# Fitting a helical minibinder to a Cyanovirin-N domain protein

How can a small helical protein grip a surface that is greasy in one place, charged in another, and offers little more than backbone in a third? That was the problem posed by a Cyanovirin-N domain-containing protein from Magnaporthales, whose site combined a leucine-rich helix, a run of arginines and a small strand-and-loop patch.

The target sequence: MLPKPTAVLPLLLCLAAAAPQPATLLRRSYTRSCDGCALSDTHYLHCYCWSAGGRRVETEIDLDWCVTNSGGELAPKANGAFSKSCSHERWDEGTTNVLVAYCGDGRGGARDSKLDLNDFVHNSNGILSCHGIAGVEGRVPGGPNCPHPHTTC

The starting binder, 93 residues long: NNMTKEEKEKKLKELKKEYEDLKKEAREYGKKLGLEKEVEEVLKDIKESLEEAEKKLKSGSKEFEAEAKKYQGMAAMFLEMLEEALAAFEAAQ

Every structure and binding outcome here came from computation, and none was measured. Each mutant was built on the best design so far, which we will call the baseline.

## 1. Lys44Phe+Ala76Gly

Lys44, in the binder's second helix, had no steady target contact, while Ala76, in the third, rested against the target's Arg32. When it came to these swaps, predicted binding got far worse, and no reliable pose emerged. Glycine removes a methyl group and loosens helices, which may have mattered, though the phenylalanine could also have contributed.

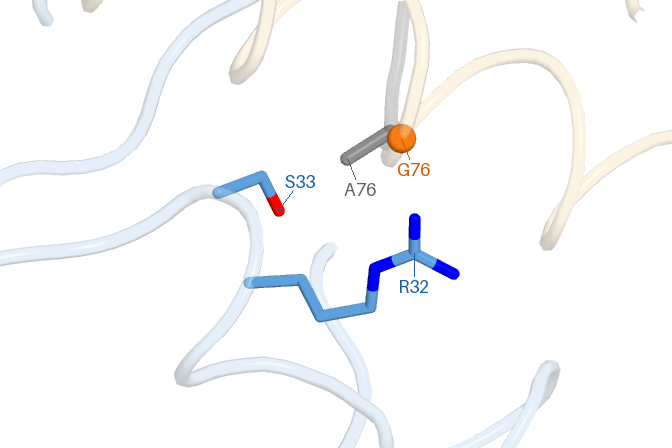
Ala76Gly beside the target's Arg32 and Ser33, with the old side chain gray, the new one orange and target residues blue. In every panel, a dashed line is a polar contact in that particular model; the text counts only contacts that most of the models share.

## 2. Met81His+Leu82Ile

In the third helix, Met81 lay against the target's Leu9, Leu13 and Asn125, and Leu82 grazed its Leu12. By the model's reckoning, this mutant was a weaker binder than the baseline. Its placement was uncertain. A polar ring probably suited those leucines less than a flexible, greasy methionine, although isoleucine arrived too.

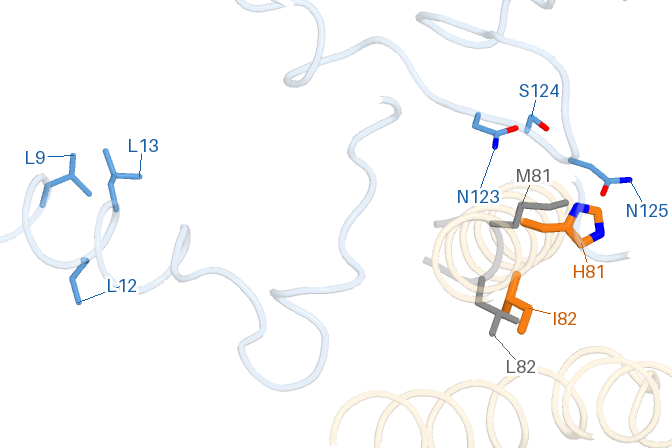
Met81His+Leu82Ile near the target's Leu9, Leu12, Leu13 and Asn125.

## 3. Glu38Arg+Lys70Thr

The binder's Glu38, in helix two, touched the target's Val8, and Lys70, in helix three, lay on its Trp50 and Gly54. These swaps were expected to make binding much weaker, and the model could not settle on a pose. Lysine's long chain can cover an aromatic ring as threonine cannot, but the charge reversal at 38 was another possible cause.

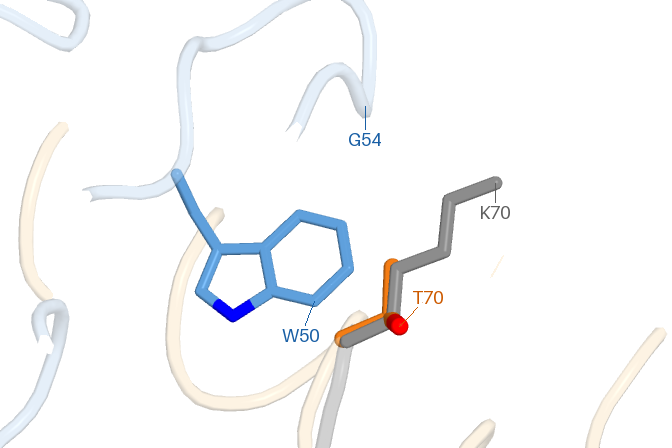
Lys70Thr overlaid on the baseline pose, with the target's Trp50 and Gly54.

## 4. Glu80Asp+Glu83Asp

Both glutamates sat in the third helix. Glu80 touched the target's Arg28 and His122 and hydrogen-bonded to its Asn123 backbone, while Glu83 formed a salt bridge with its Arg27. With both shortened, predicted binding went up, and this mutant became the baseline.

Asp80 kept the backbone bond and gained a hydrogen bond to His122, which the binder's Glu84 gave up. Asp83 now leaned on Arg28, and the binder's Val42 reached the target's Ala52. Shorter acids may have allowed a closer fit, though neither swap was tested alone.

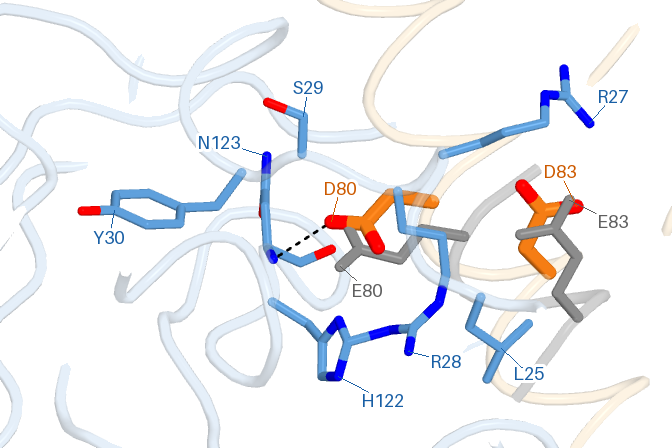
Glu80Asp+Glu83Asp among the target's Arg27, Arg28, His122 and Asn123.

## 5. Met74Asn+Glu84Lys

Also in the third helix, Met74 covered the target's Gly54, and Glu84 touched its Ala16 and His122. The substitutions sharply reduced predicted affinity and left no dependable pose. Glycine exposes a flat stretch of backbone, which methionine plausibly covered better than a short amide could. The lysine's share was unclear.

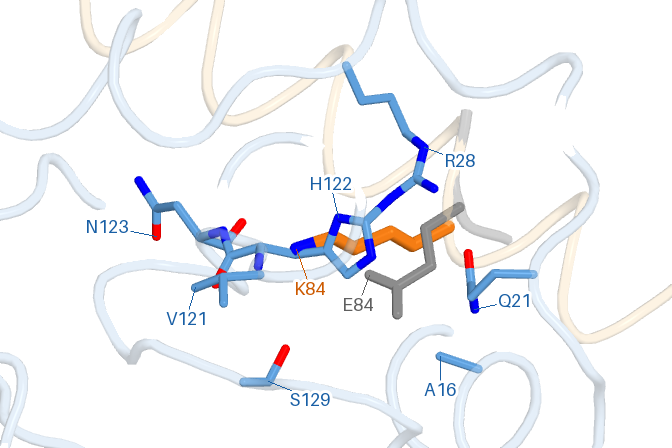
Glu84Lys overlaid on the baseline pose, near the target's Ala16, Arg28 and His122.

## 6. Lys70Arg+Glu84Asp

These swaps preserved charge where Lys70 met the target's Trp50 and Gly54, and where Glu84 met its Ala16 and His122. The mutant was predicted to bind far worse, and it could not be placed with confidence. Charge alone seemed insufficient: arginine has a broader tip than lysine, and aspartate a shorter reach than glutamate.

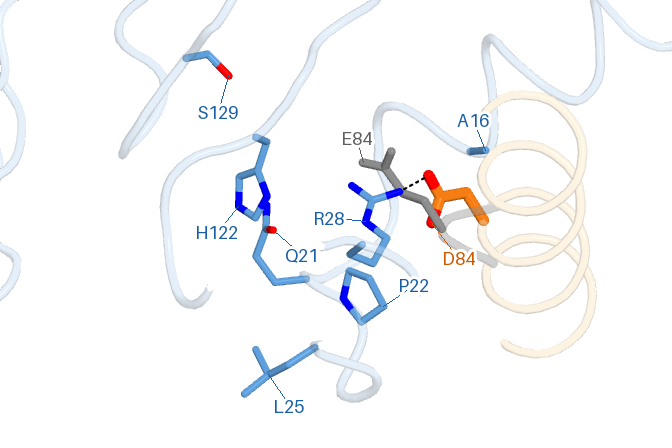
Glu84Asp near the target's Ala16, Gln21 and His122.

## 7. Asp83Lys+Glu84Lys

The binder's Asp83 rested on the target's Arg28, with Glu84 next door against Ala16 and His122. When both became lysine, modelled binding got much worse, with no convincing pose. Turning two neighbouring acids into bases beside the target's arginines likely introduced repulsion.

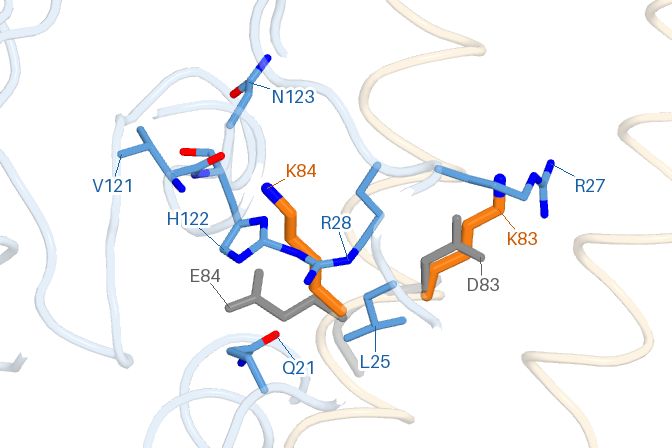
Asp83Lys+Glu84Lys overlaid on the baseline pose, with the target's Arg27, Arg28 and His122.

## 8. Glu25Tyr+Lys70Asn

Glu25, in the binder's first helix, only brushed the target's Arg27, while Lys70 lay across Trp50 and Gly54. The model judged this mutant a far weaker binder than the baseline and found no firm position for it. Asparagine may have left the tryptophan uncovered, though losing an acid near the arginines could also have hurt.

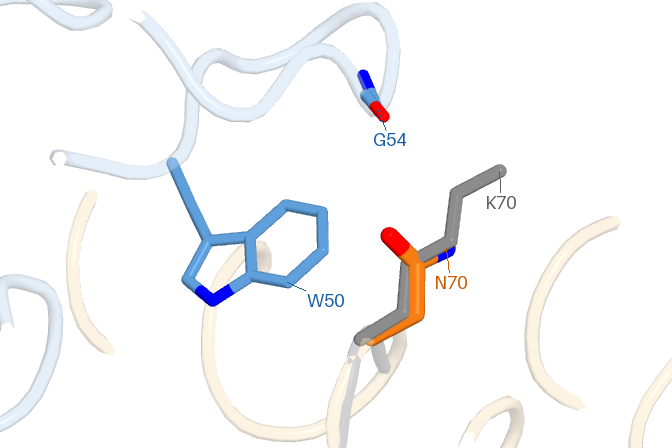
Lys70Asn overlaid on the baseline pose, beside the target's Trp50 and Gly54.

## 9. Met74Lys+Glu84Lys

Here lysines replaced Met74, over the target's Gly54, and Glu84, against its Ala16 and His122. Adding them was predicted to weaken binding greatly, and the pose was unresolved. Lysine roughly matches methionine in length, so position 74 may have needed a nonpolar tip, but the change at 84 again clouded the reading.

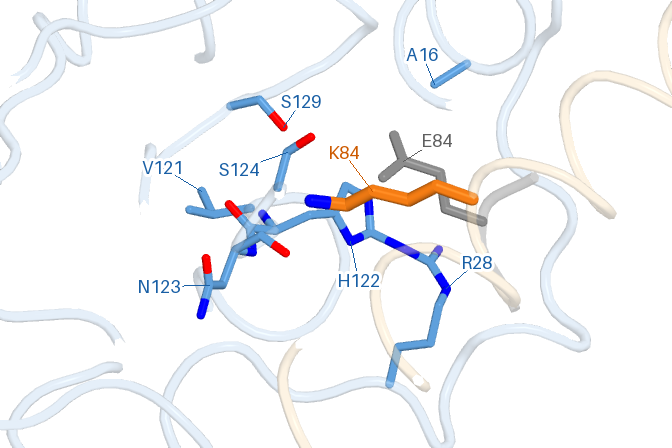
Glu84Lys overlaid on the baseline pose, near the target's Ala16, His122 and Asn123.

## 10. Lys70Glu+Met74Glu

One helical turn apart, the binder's Lys70 and Met74 shared the target's patch around Trp50 and Gly54. With glutamate at both, computed binding went down steeply, and no trustworthy pose remained. Two carboxylates would likely pay heavily for shedding water against this uncharged surface.

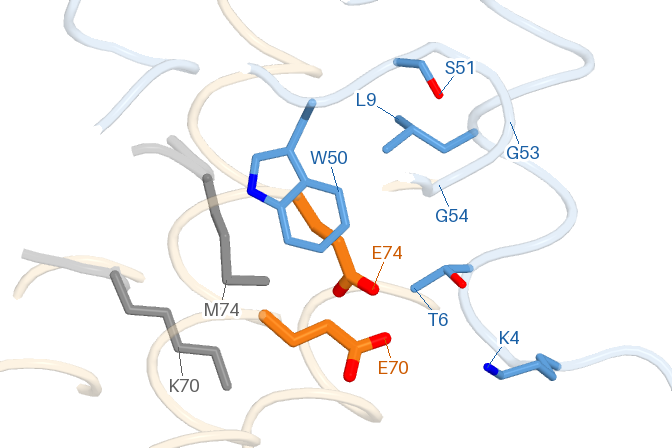
Lys70Glu+Met74Glu near the target's Trp50, Gly53 and Gly54.

## 11. Asp83Glu+Glu84Lys

Before these swaps, Asp83 touched the target's Arg28, and Glu84 its Ala16 and His122. The pair was about neutral for predicted affinity, so the baseline stayed.

The binder shifted, however. Glu83 bridged to Arg27 and Arg28, and Lys84 lay along Ala16, Ala19 and Pro22. Elsewhere, the binder's Glu18 paired with the target's Arg32 and its Lys69 bonded to target backbone, while Asp80 lost its hydrogen bond to His122. Gains apparently offset losses, and lysine at 84 was tolerable in this setting.

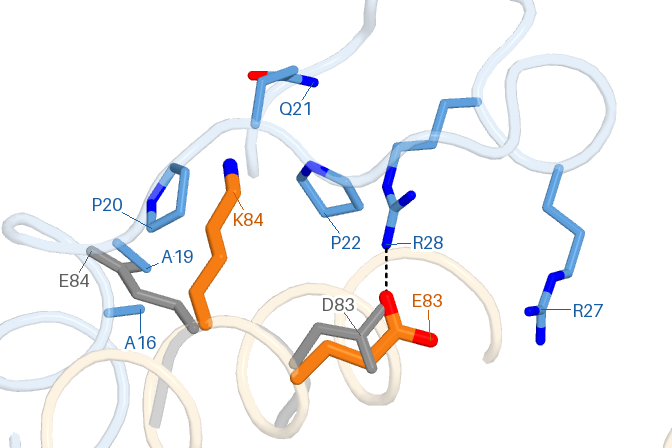
Asp83Glu+Glu84Lys, with the old binder laid onto the new pose, near the target's Ala16, Pro22, Arg27 and Arg28.

## 12. Lys70Ser+Ala87Gly

Lys70 covered the target's Trp50 and Gly54, whereas Ala87, further along the third helix, had no lasting contact. This mutant was expected to bind much worse, and its docking was uncertain. Serine could hardly have replaced lysine's packing, and glycine may have destabilized the helix.

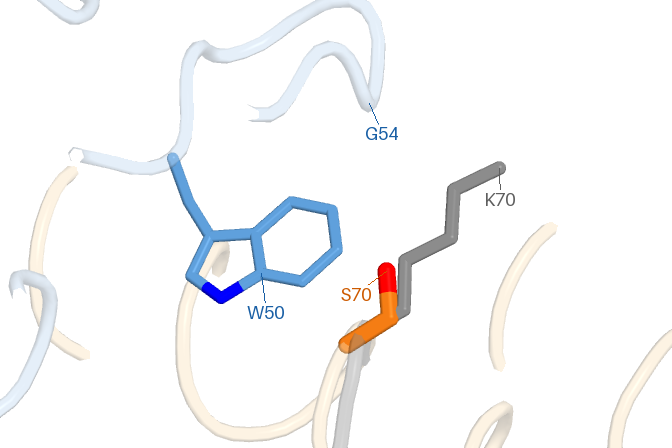
Lys70Ser overlaid on the baseline pose, with the target's Trp50 and Gly54.

## 13. Lys70Ile+Glu84Asn

Isoleucine replaced Lys70 on the target's Trp50 and Gly54, and asparagine replaced Glu84 by its Ala16 and His122. For this pair, predicted binding got far worse, without a credible pose. Greasiness at 70 did not seem enough, and both new side chains may simply have been too short.

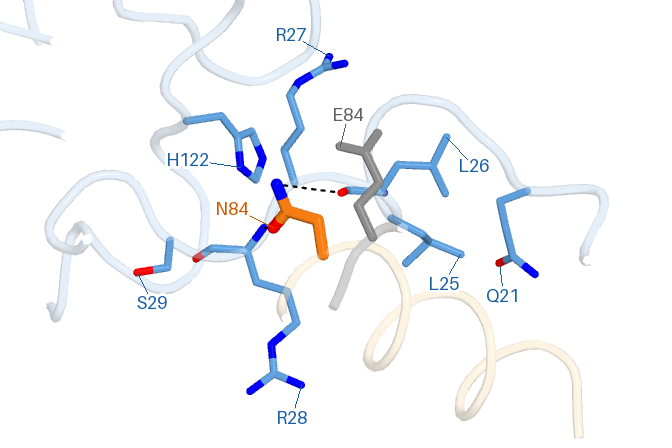
Glu84Asn near the target's Gln21, Arg28 and His122.

## 14. Lys69Glu+Glu84Gln

Lys69, in the third helix, formed a salt bridge with the target's Asp35, and Glu84 still touched Ala16 and His122. By the model's reckoning, this mutant was a stronger binder, and it became the baseline.

Glu69 only skimmed Trp50, and Gln84 stayed against His122. The binder's Glu25 gained a salt bridge to the target's Arg28, Leu79 settled on that same arginine, and Asp80 reached Ser29. Glutamine kept glutamate's length without its charge, perhaps easing repulsion with Asp80, though either swap could have driven the gain.

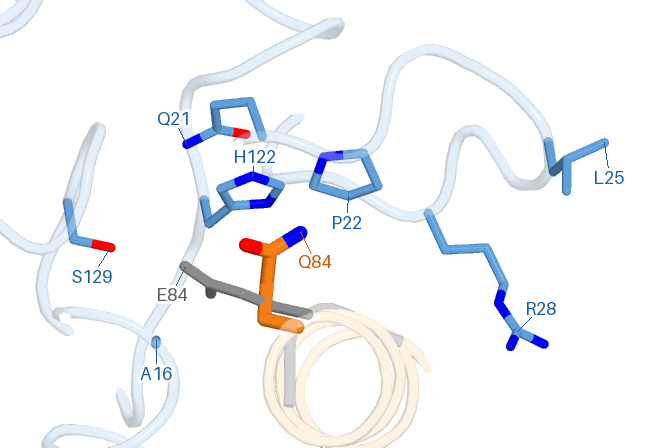
Glu84Gln beside the target's Ala16, Arg28 and His122.

## 15. Asp45Asn+Leu79Glu

Asp45, in the second helix, paired with the target's Lys4, and Leu79, in the third, lay against its Arg28. These swaps were expected to make binding tighter, and they were carried into a new baseline.

Asn45 traded the salt bridge for a hydrogen bond to the target's Ala52 backbone. Glu79 kept the packing on Arg28 and formed salt bridges with Arg28 and Arg32. Glutamate likely suited this spot by offering both a hydrocarbon stem and an opposite charge, although asparagine may have shared the credit.

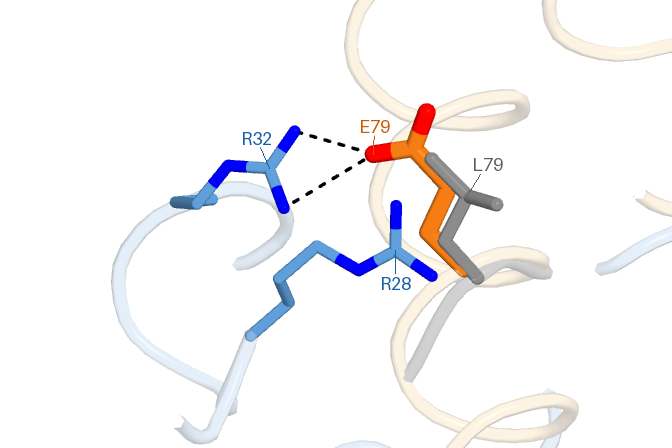
Leu79Glu with the target's Arg28 and Arg32.

## 16. Met74Lys+Met81Gln

Met74 covered the target's Gly54, and Met81 now nestled among its Leu9, Leu12, Ser124 and Asn125. With both replaced, predicted binding dropped a long way, and the model lost confidence in the pose. Similar length with a polar tip apparently could not stand in for methionine at one or both sites.

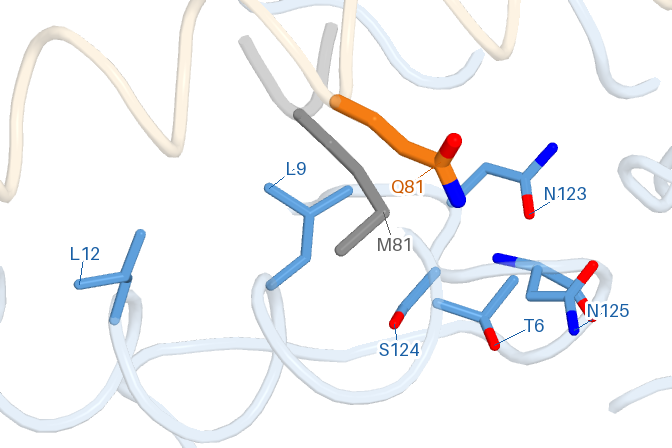
Met81Gln among the target's Leu9, Leu12, Ser124 and Asn125.

## 17. Asp83Tyr+Gln84Ile

Asp83 by now formed a salt bridge with the target's Arg28, and Gln84 touched its Ala16 and His122. The substitutions left predicted affinity about unchanged, and the baseline stood.

Tyr83 spread over Pro22, Thr24 and Leu26 and hydrogen-bonded to Arg28, while Ile84 kept contact with His122. The binder's Glu79 gained a salt bridge to Arg27, but Glu25 lost its own to Arg28. Broader packing seemed to balance a looser hold on that arginine.

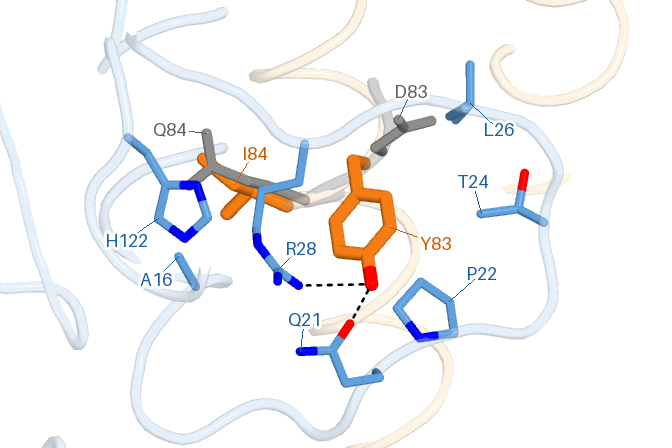
Asp83Tyr+Gln84Ile near the target's Pro22, Leu26, Arg28 and His122.

## 18. Glu79Asp+Asp83Tyr

The binder's Glu79 and Asp83 both lay against the target's Arg28 and paired with its charge, with Glu79 also bridging to Arg32. This mutant was predicted to bind worse than the baseline and was set aside.

Asp79 kept the salt bridges but lost the packing, and Tyr83 touched Leu25 and Arg28. The binder's Asp80 also let go of Ser29. Since tyrosine had been tolerated before, the shorter acid was the likelier cause, though tyrosine's neighbour at 84 differed too.

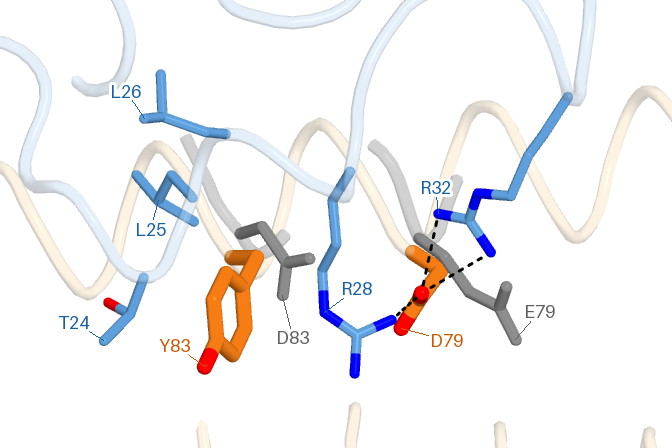
Glu79Asp+Asp83Tyr with the target's Leu25, Arg28 and Arg32.

## What this target wants

The best design was mutant 15, carrying Asp45Asn+Lys69Glu+Leu79Glu+Glu80Asp+Glu83Asp+Glu84Gln. It had a confidently modelled interface and was predicted to bind far better than the start.

Its sequence: NNMTKEEKEKKLKELKKEYEDLKKEAREYGKKLGLEKEVEEVLKNIKESLEEAEKKLKSGSKEFEAEAEKYQGMAAMFEDMLDQALAAFEAAQ

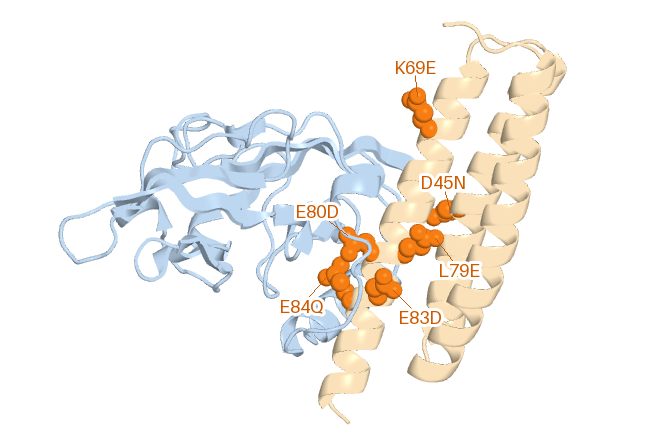
The whole final complex, with the target pale blue, the binder pale orange and side chains that differ from the start as orange spheres.

The predictions favored an interface carried by the binder's third helix, with acids facing the target's arginines: Glu79 spanning Arg28 and Arg32, supported at Arg28 by Asp83 and the first helix's Glu25. Short Asp80 bonded to the target's His122 and to its Tyr30 and Asn123 backbone. Position 84 was more permissive, with glutamine in the best design, and Asn45 supplied a backbone bond from helix two.

The predictions also favored long side chains on the uncharged patches: the binder's Lys70 on Trp50, Met74 over Gly54 and Met81 against Leu9 and Leu12. Met77, never varied, packed between the target's Trp50 and Asn125.

They argued against replacing Lys70, making either tested methionine polar, putting glycine in the third helix, shortening Glu79, or placing lysines at both 83 and 84. Because swaps always came in pairs, each preference remained an inference.